# Shaping an antibody against methionine–tRNA ligase

An aspartate on a strand of methionine–tRNA ligase, flanked by hydrophobic side chains, offered an antibody Fv both a hydrogen bond and a place to rest an aromatic ring. Around it lay further acidic residues, several glycines and a pair of arginines.

Target sequence: MMDNITFEDFQKMDLRVAEIISCEDVEGADKLYKLTIDVGEVRTIVAGIKQFYKKEALVGKKIVVVANLEPRKIRGIMSHGMLLAASNDSHTSVVLLTLDKDIASGSRIS

Starting antibody: VH: EVQLQQSGPELVKPGASVKMSCKASGYSFTYLLMHWVKQKPGQGLEWIGYIDPYNGNTKYNEKFKGKATLTSDKSSSTAYMELSSLTSEDSAVYYCARGLSMDYWGQGTLVTVSA VL: DIVMTQSPATLSVTPGDRVSLSCRASQSIEVFVHWYRQKSHESPRLLIKYLPIRNSGIPSRFSGSGSGSDFTLSINSVEPEDVGVYYCQNSKSLPNTFGSGTKLEIK

Structure prediction before any mutation:
Amino acid sequence: MMDNITFEDFQKMDLRVAEIISCEDVEGADKLYKLTIDVGEVRTIVAGIKQFYKKEALVGKKIVVVANLEPRKIRGIMSHGMLLAASNDSHTSVVLLTLDKDIASGSRIS
Amino acid sequence: EVQLQQSGPELVKPGASVKMSCKASGYSFTYLLMHWVKQKPGQGLEWIGYIDPYNGNTKYNEKFKGKATLTSDKSSSTAYMELSSLTSEDSAVYYCARGLSMDYWGQGTLVTVSA
Amino acid sequence: DIVMTQSPATLSVTPGDRVSLSCRASQSIEVFVHWYRQKSHESPRLLIKYLPIRNSGIPSRFSGSGSGSDFTLSINSVEPEDVGVYYCQNSKSLPNTFGSGTKLEIK
Repeated sequence: MMDNITFEDFQKMDLRVAEIISCEDVEGADKLYKLTIDVGEVRTIVAGIKQFYKKEALVGKKIVVVANLEPRKIRGIMSHGMLLAASNDSHTSVVLLTLDKDIASGSRIS
Repeated sequence: EVQLQQSGPELVKPGASVKMSCKASGYSFTYLLMHWVKQKPGQGLEWIGYIDPYNGNTKYNEKFKGKATLTSDKSSSTAYMELSSLTSEDSAVYYCARGLSMDYWGQGTLVTVSA
Repeated sequence: DIVMTQSPATLSVTPGDRVSLSCRASQSIEVFVHWYRQKSHESPRLLIKYLPIRNSGIPSRFSGSGSGSDFTLSINSVEPEDVGVYYCQNSKSLPNTFGSGTKLEIK
């Protein structure tokens, strides 16, 4: 078990509902998708979920994103945020977090 | 549940101004853009512009620059549009609609400009 | 400005018919197209967003397809409640222009 954090530390994360608008392969990367998302604004994120999800299952899916993660350049693509997923220890199962009921893209998660 | 409640119909004279409102409830007002759309009787939809209620930033269709002014009030969760120097061409129903995909629309405000 | 051209202007159908409504953008807007239905004396209602994504609560008989600049809204079995005017919209770039609409009528 990791150490406790304060509520104030938790509040530093800008967690948002996002909707996947489109999904593209990343050239030369067999584990990555380039996702265009609606998080109340349009953004690009890069995610290592290709081995676990077909594109058709992703478009229109609502997911949980850390919206204020420092941008990272991944395989030449600027990634502006990070989706959240659950996985087992061996990484043979990766499952996206989603919303139980409908809510607007860009909604804050707390 | 989400609601966008617009102010009632307006009958105004040429040359006057009118300010209409769009009160949001059922979601966090500052999280989504607010668009405004014009529809003349029996005609199609024309995008006027949007306001970002978080910071007050606006974007306008060039056709409506100088005609429409968009504002908002965070404390009342209300967006406003003012139309100035009214002519008969401004007679229309005006809608507010939220978000990038305009997934929810107000009921519209009828503006009639009559001498 | 991006011009959105819709056809036909009017479409008269019988309940149960399969119909397709066309929308063409004057330049590529990628997936950034939305579709709305406006029933008589009502505000528009979002049906389809970002090309193929059905908005919440929209019946599965509605679907969106196309690519780049040519888009189609399909209704696989028209119901009487589907009467109204259908608009496509560009959301790729400002101004977010609408098409002129297709009026769907029941014979």

Numbering is sequential along each chain, and antibody residues are marked VH or VL, so unmarked residues belong to the target. Every structure and outcome here was computed, and none was measured in an experiment.

In the starting model, VL Y50 met that aspartate, D38. VL K49 formed a salt bridge with E19, despite lying near the like-charged K62, and VL S56 hydrogen-bonded to D102. Each trial mutated the best design so far, called the reference, and was compared with it.

## Trial 1: VH Y31L, VH L100N, VL I53M and VL S56N

VH Y31 had rested against S107 and R108, VH L100 against G40 and E41, and VL I53 against V59 and G60, while VL S56 bonded to D102. Replacing all four was predicted to weaken binding greatly. The antibody could not be placed reliably, and no single mutation could be blamed.

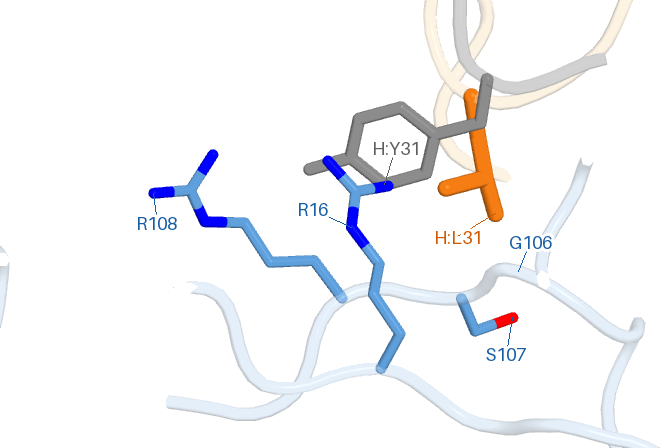
VH Y31L, with the old side chain gray, the new one orange, and target residues R16, G106, S107 and R108 blue. Dashes in these pictures mark polar contacts in a single prediction; some don't hold up in repeat predictions, and the text doesn't count them.

## Trial 2: VH L100F

Phenylalanine replaced the CDR-H3 leucine that lay on loop residues G40 and E41. The variant ranked far worse, and its position on the target was uncertain. A rigid ring may have been too bulky this close to the loop.

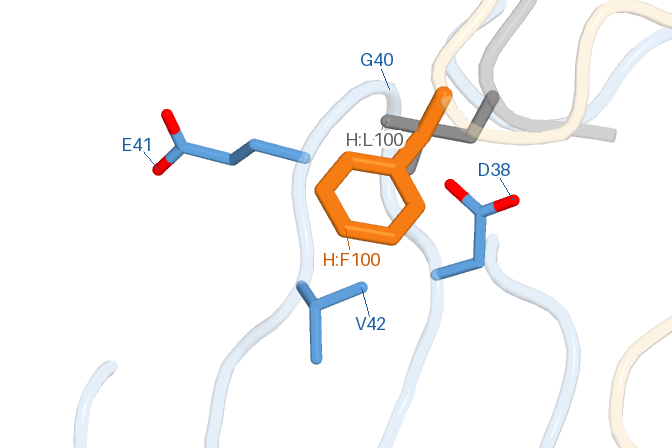
VH L100F beside target D38, G40, E41 and V42.

## Trial 3: VH Y31D

The CDR-H1 tyrosine leaning on S107 and R108 became aspartate. Predicted binding was stronger, and the mutation entered the reference. VH D31 still touched S107, but now formed a salt bridge with R16 and a hydrogen bond to the R108 backbone. VH L32 also settled against G106, and VH L100 against D38. A short acid probably suited this basic patch better than a large ring.

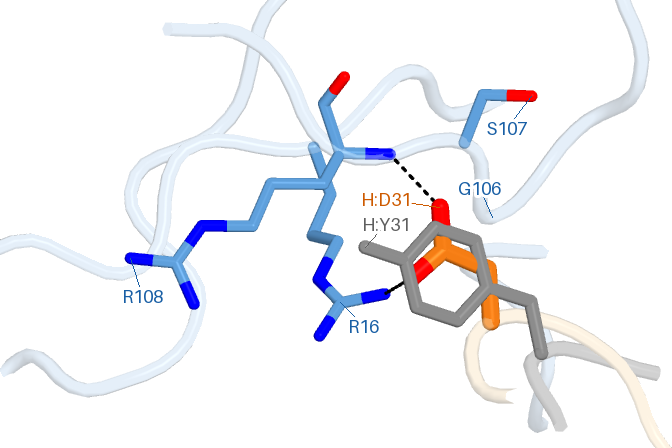
VH Y31D with target R16, G106, S107 and R108.

## Trial 4: VL I53N

In CDR-L2, asparagine replaced the isoleucine covering V59 and G60. This was expected to hurt considerably, and no dependable complex emerged. An amide prefers water or hydrogen-bond partners, so it was probably a poor neighbour for the target's valine.

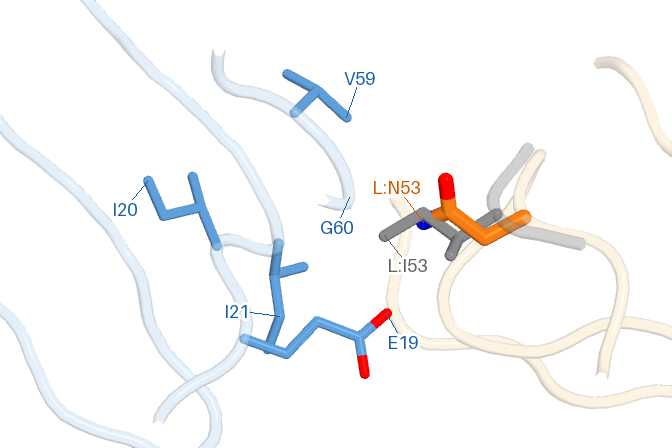
VL I53N near target I21, V59 and G60.

## Trial 5: VH R98K, VH L100I, VL F32G and VL P52D

VH R98 had grazed A104, VH L100 lay against D38 and E41, and VL F32 covered V42. VL P52 had no consistent partner. The combination ranked far worse, leaving its contacts undetermined. Removing the ring from V42 could have been costly, but that mutation was not tested alone.

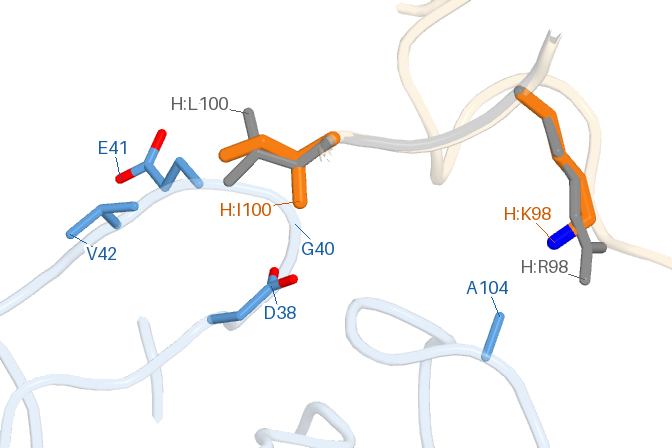
VH L100I and VH R98K, overlaid on the earlier design's pose, with target D38, E41 and A104.

## Trial 6: VH L32P, VH D103S and VL F32W

Beforehand, VH L32 touched G106, VH D103 brushed A104, and VL F32 sat on V42. The variant was expected to be a much weaker binder and had no trustworthy orientation. Proline might have distorted CDR-H1, or tryptophan crowded V42, though the effects could not be separated.

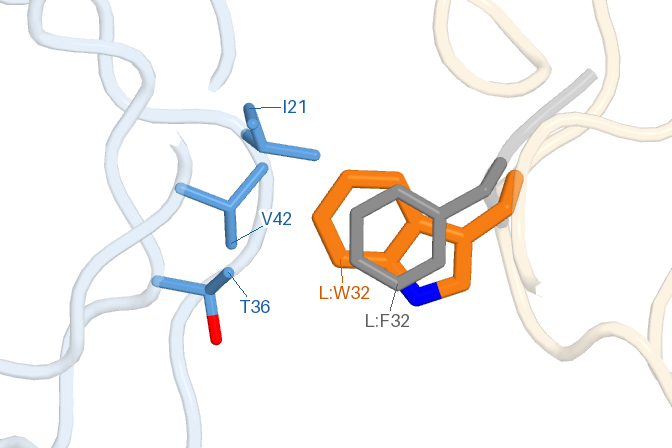
VL F32W with target I21, T36 and V42.

## Trial 7: VH L32F

The CDR-H1 leucine against G106 became phenylalanine. Predicted binding was much weaker, with no reliable geometry to inspect. Glycine lets a partner approach the backbone closely, which may have left little room for a ring.

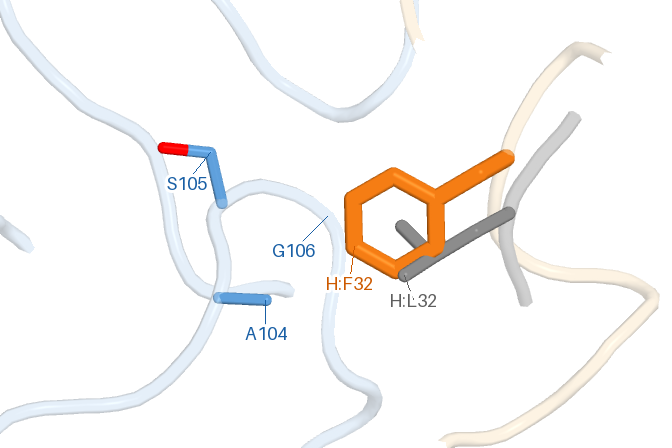
VH L32F facing target A104, S105 and G106.

## Trial 8: VL Y50E

Glutamate replaced the CDR-L2 tyrosine that lay across I21 and D38 and hydrogen-bonded to the latter. The mutation was predicted to weaken binding sharply. Although the resulting arrangement was uncertain, chemistry suggested a reason: it removed both a ring and a hydrogen-bond donor, and put negative charge beside an aspartate.

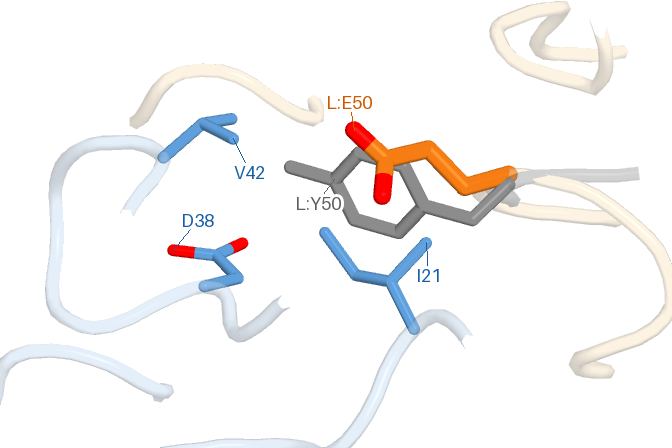
VL Y50E, overlaid on the earlier design's pose, with target I21, D38 and V42.

## Trial 9: VL I53Q

The isoleucine on V59 and G60 was exchanged for glutamine. This ranked far worse and gave no convincing placement. As with the shorter asparagine, the likely cost was the loss of hydrophobic packing.

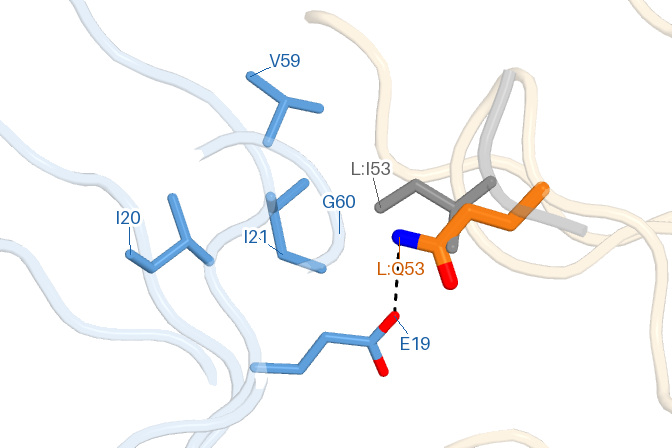
VL I53Q alongside target I21, V59 and G60.

## Trial 10: VH D31E, VH L100F and VL P52S

VH D31 had engaged R16, S107 and the R108 backbone, VH L100 touched D38 and E41, and VL P52 made no lasting contact. Together the mutations were expected to hurt badly.

VH E31 kept the backbone bond but moved its salt bridge to R108, against which it also packed. VH F100 lay on V42, and VL S52 stayed free. VH L32 lost G106, while VL I53 gained I21. The phenylalanine, already unfavourable alone, could have explained the decline, leaving the glutamate's effect unknown.

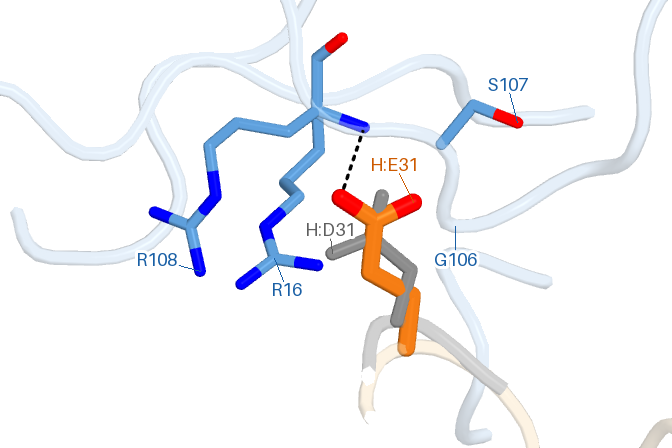
VH D31E among target R16, G106, S107 and R108.

## Trial 11: VH L100N, VL F32L, VL N55H and VL S91V

VH L100 had contacted D38 and E41, and VL F32 had contacted V42. Neither VL N55 nor VL S91 steadily reached the target. Predicted binding was weaker. VH N100 rested on G40 and VH L32 gained A104, but none of the new VL side chains held a contact. Uncovering V42 plausibly contributed.

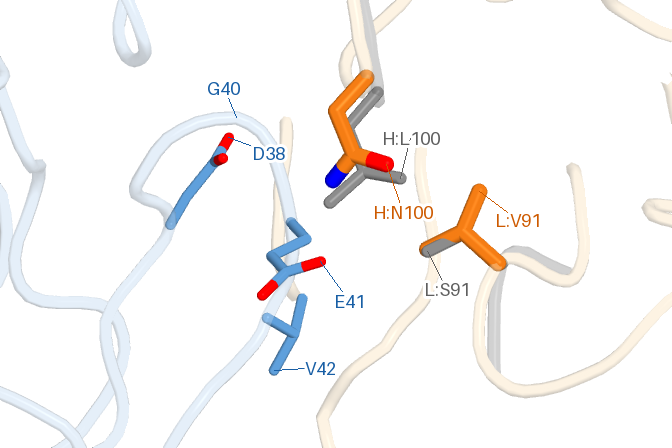
VH L100N and VL S91V with target D38, G40, E41 and V42.

## Trial 12: VH L32Y

Tyrosine took the place of the leucine next to G106. The design ranked far worse, and its binding mode remained unresolved. As with phenylalanine, the ring may have been too large for the space.

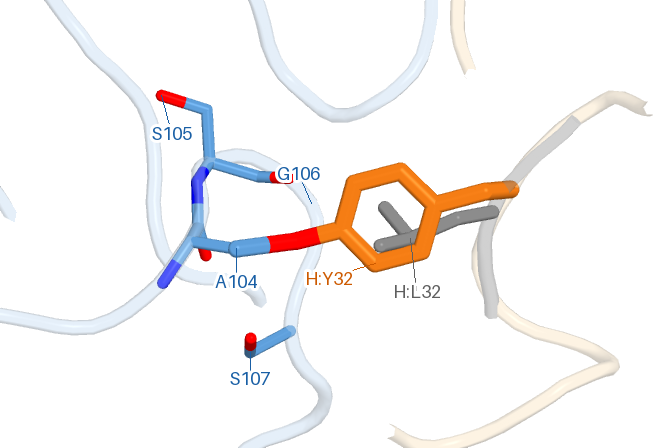
VH L32Y beside the target loop from A104 to S107.

## Trial 13: VH L33K, VH Y54R and VL N55H

VH L33 had only skimmed G40, while VH Y54 in CDR-H2 and VL N55 had no regular partners. The variant was expected to be a stronger binder, and all three mutations joined VH Y31D in the reference.

VH K33 hydrogen-bonded to the G40 backbone, and VH R54 formed a salt bridge with E41. VL H55 remained unengaged. Positive charge near this acidic loop probably outweighed the lost packing of VH L32 on G106 and VH L100 on D38, although no mutation was isolated.

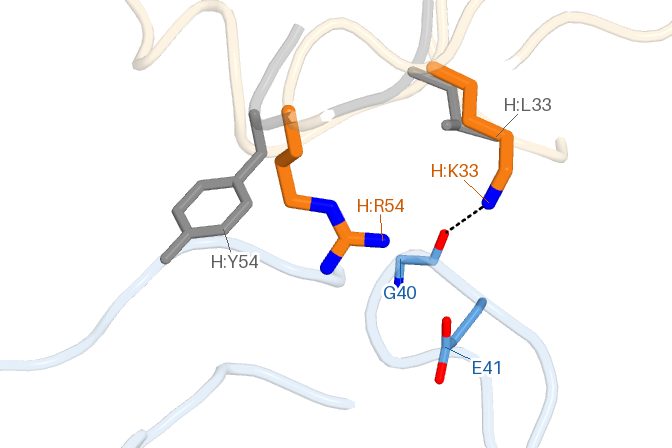
VH L33K and VH Y54R with target G40 and E41.

## Trial 14: VH L100E, VL F32W and VL Y50F

In the reference, VH L100 lay on G40 and E41, VL F32 on V42, and VL Y50 on I21 and D38. These mutations were predicted to weaken binding severely, and no credible complex was obtained. Possible causes included an added acid near D38 and E41, extra bulk at V42, and loss of the hydroxyl that bonded to D38.

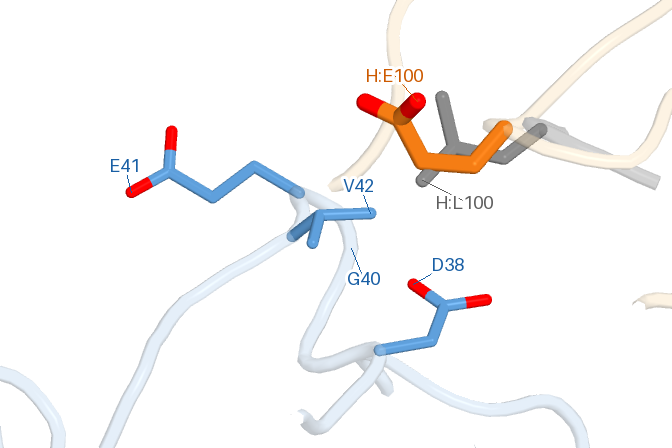
VH L100E near target D38, G40, E41 and V42.

## Trial 15: VH L32R

Arginine replaced a leucine that now only brushed A104 and S105. Predicted binding was far weaker. VH R32 reached G40 and hydrogen-bonded to the S105 backbone, while VL V31 gained S22 and VL I53 gained I21. However, VH D31 lost its bond to R108, and VH L100 left G40 and E41. The long side chain apparently made its contacts at the expense of more useful ones.

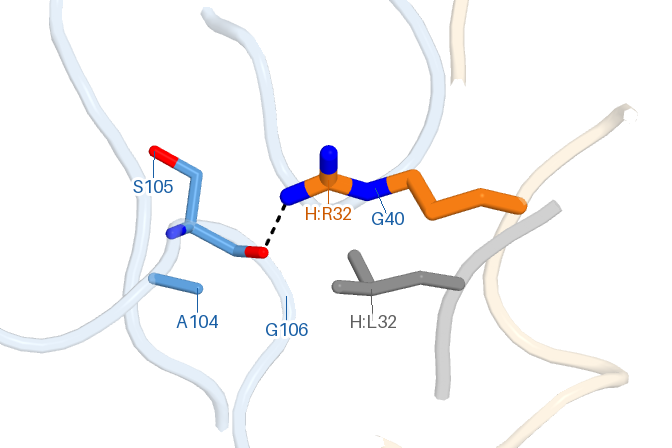
VH L32R with target G40, A104, S105 and G106.

## Trial 16: VH S28T, VH L100T, VL P52Q and VL S91V

VH L100 had rested on G40 and E41, and VL P52 just reached V59. VH S28 and VL S91 lacked stable contacts. The set ranked better and became the reference.

VH T100 hydrogen-bonded to D38 and VL Q52 packed against V59, while VH T28 and VL V91 stayed unengaged. A compact hydroxyl donor facing the aspartate and fuller coverage of the valine were plausible reasons, but the credit belonged to the group.

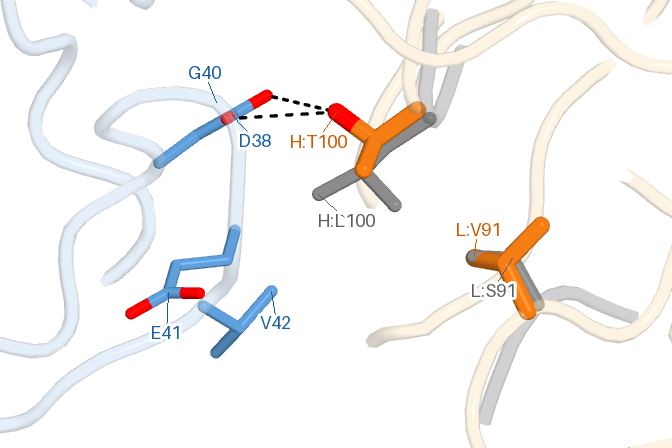
VH L100T and VL S91V with target D38, G40, E41 and V42.

## What the target wanted

The best design came from trial 16 and carried VH S28T, Y31D, L33K, Y54R and L100T, with VL P52Q, N55H and S91V. It ranked far better than the start, with moderate confidence in its predicted interface.

Final antibody: VH: EVQLQQSGPELVKPGASVKMSCKASGYTFTDLKMHWVKQKPGQGLEWIGYIDPRNGNTKYNEKFKGKATLTSDKSSSTAYMELSSLTSEDSAVYYCARGTSMDYWGQGTLVTVSA VL: DIVMTQSPATLSVTPGDRVSLSCRASQSIEVFVHWYRQKSHESPRLLIKYLQIRHSGIPSRFSGSGSGSDFTLSINSVEPEDVGVYYCQNVKSLPNTFGSGTKLEIK

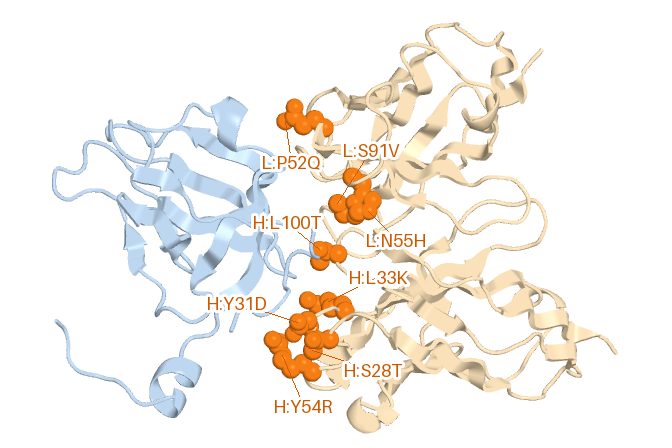
The final complex, with the target pale blue, the antibody pale orange, and side chains that differ from the start as orange spheres.

The predictions favoured preserving the light chain's packing: tyrosine at VL 50 for I21 and D38, hydrophobic isoleucine at VL 53 for V59 and G60, and probably phenylalanine at VL 32 for V42. The polar links from VL K49 to E19 and VL S56 to D102 also persisted.

In the heavy chain they favoured polar complementarity, most clearly aspartate at VH 31 facing R16 and the R108 backbone. Grouped mutations supported basic residues at VH 33 and VH 54 for G40 and E41, and threonine at VH 100 for D38, accompanied by glutamine at VL 52 against V59.

The choices they disfavoured were aromatic rings or arginine at VH 32, phenylalanine at VH 100, amides at VL 53, and glutamate at VL 50 beside the target's aspartate.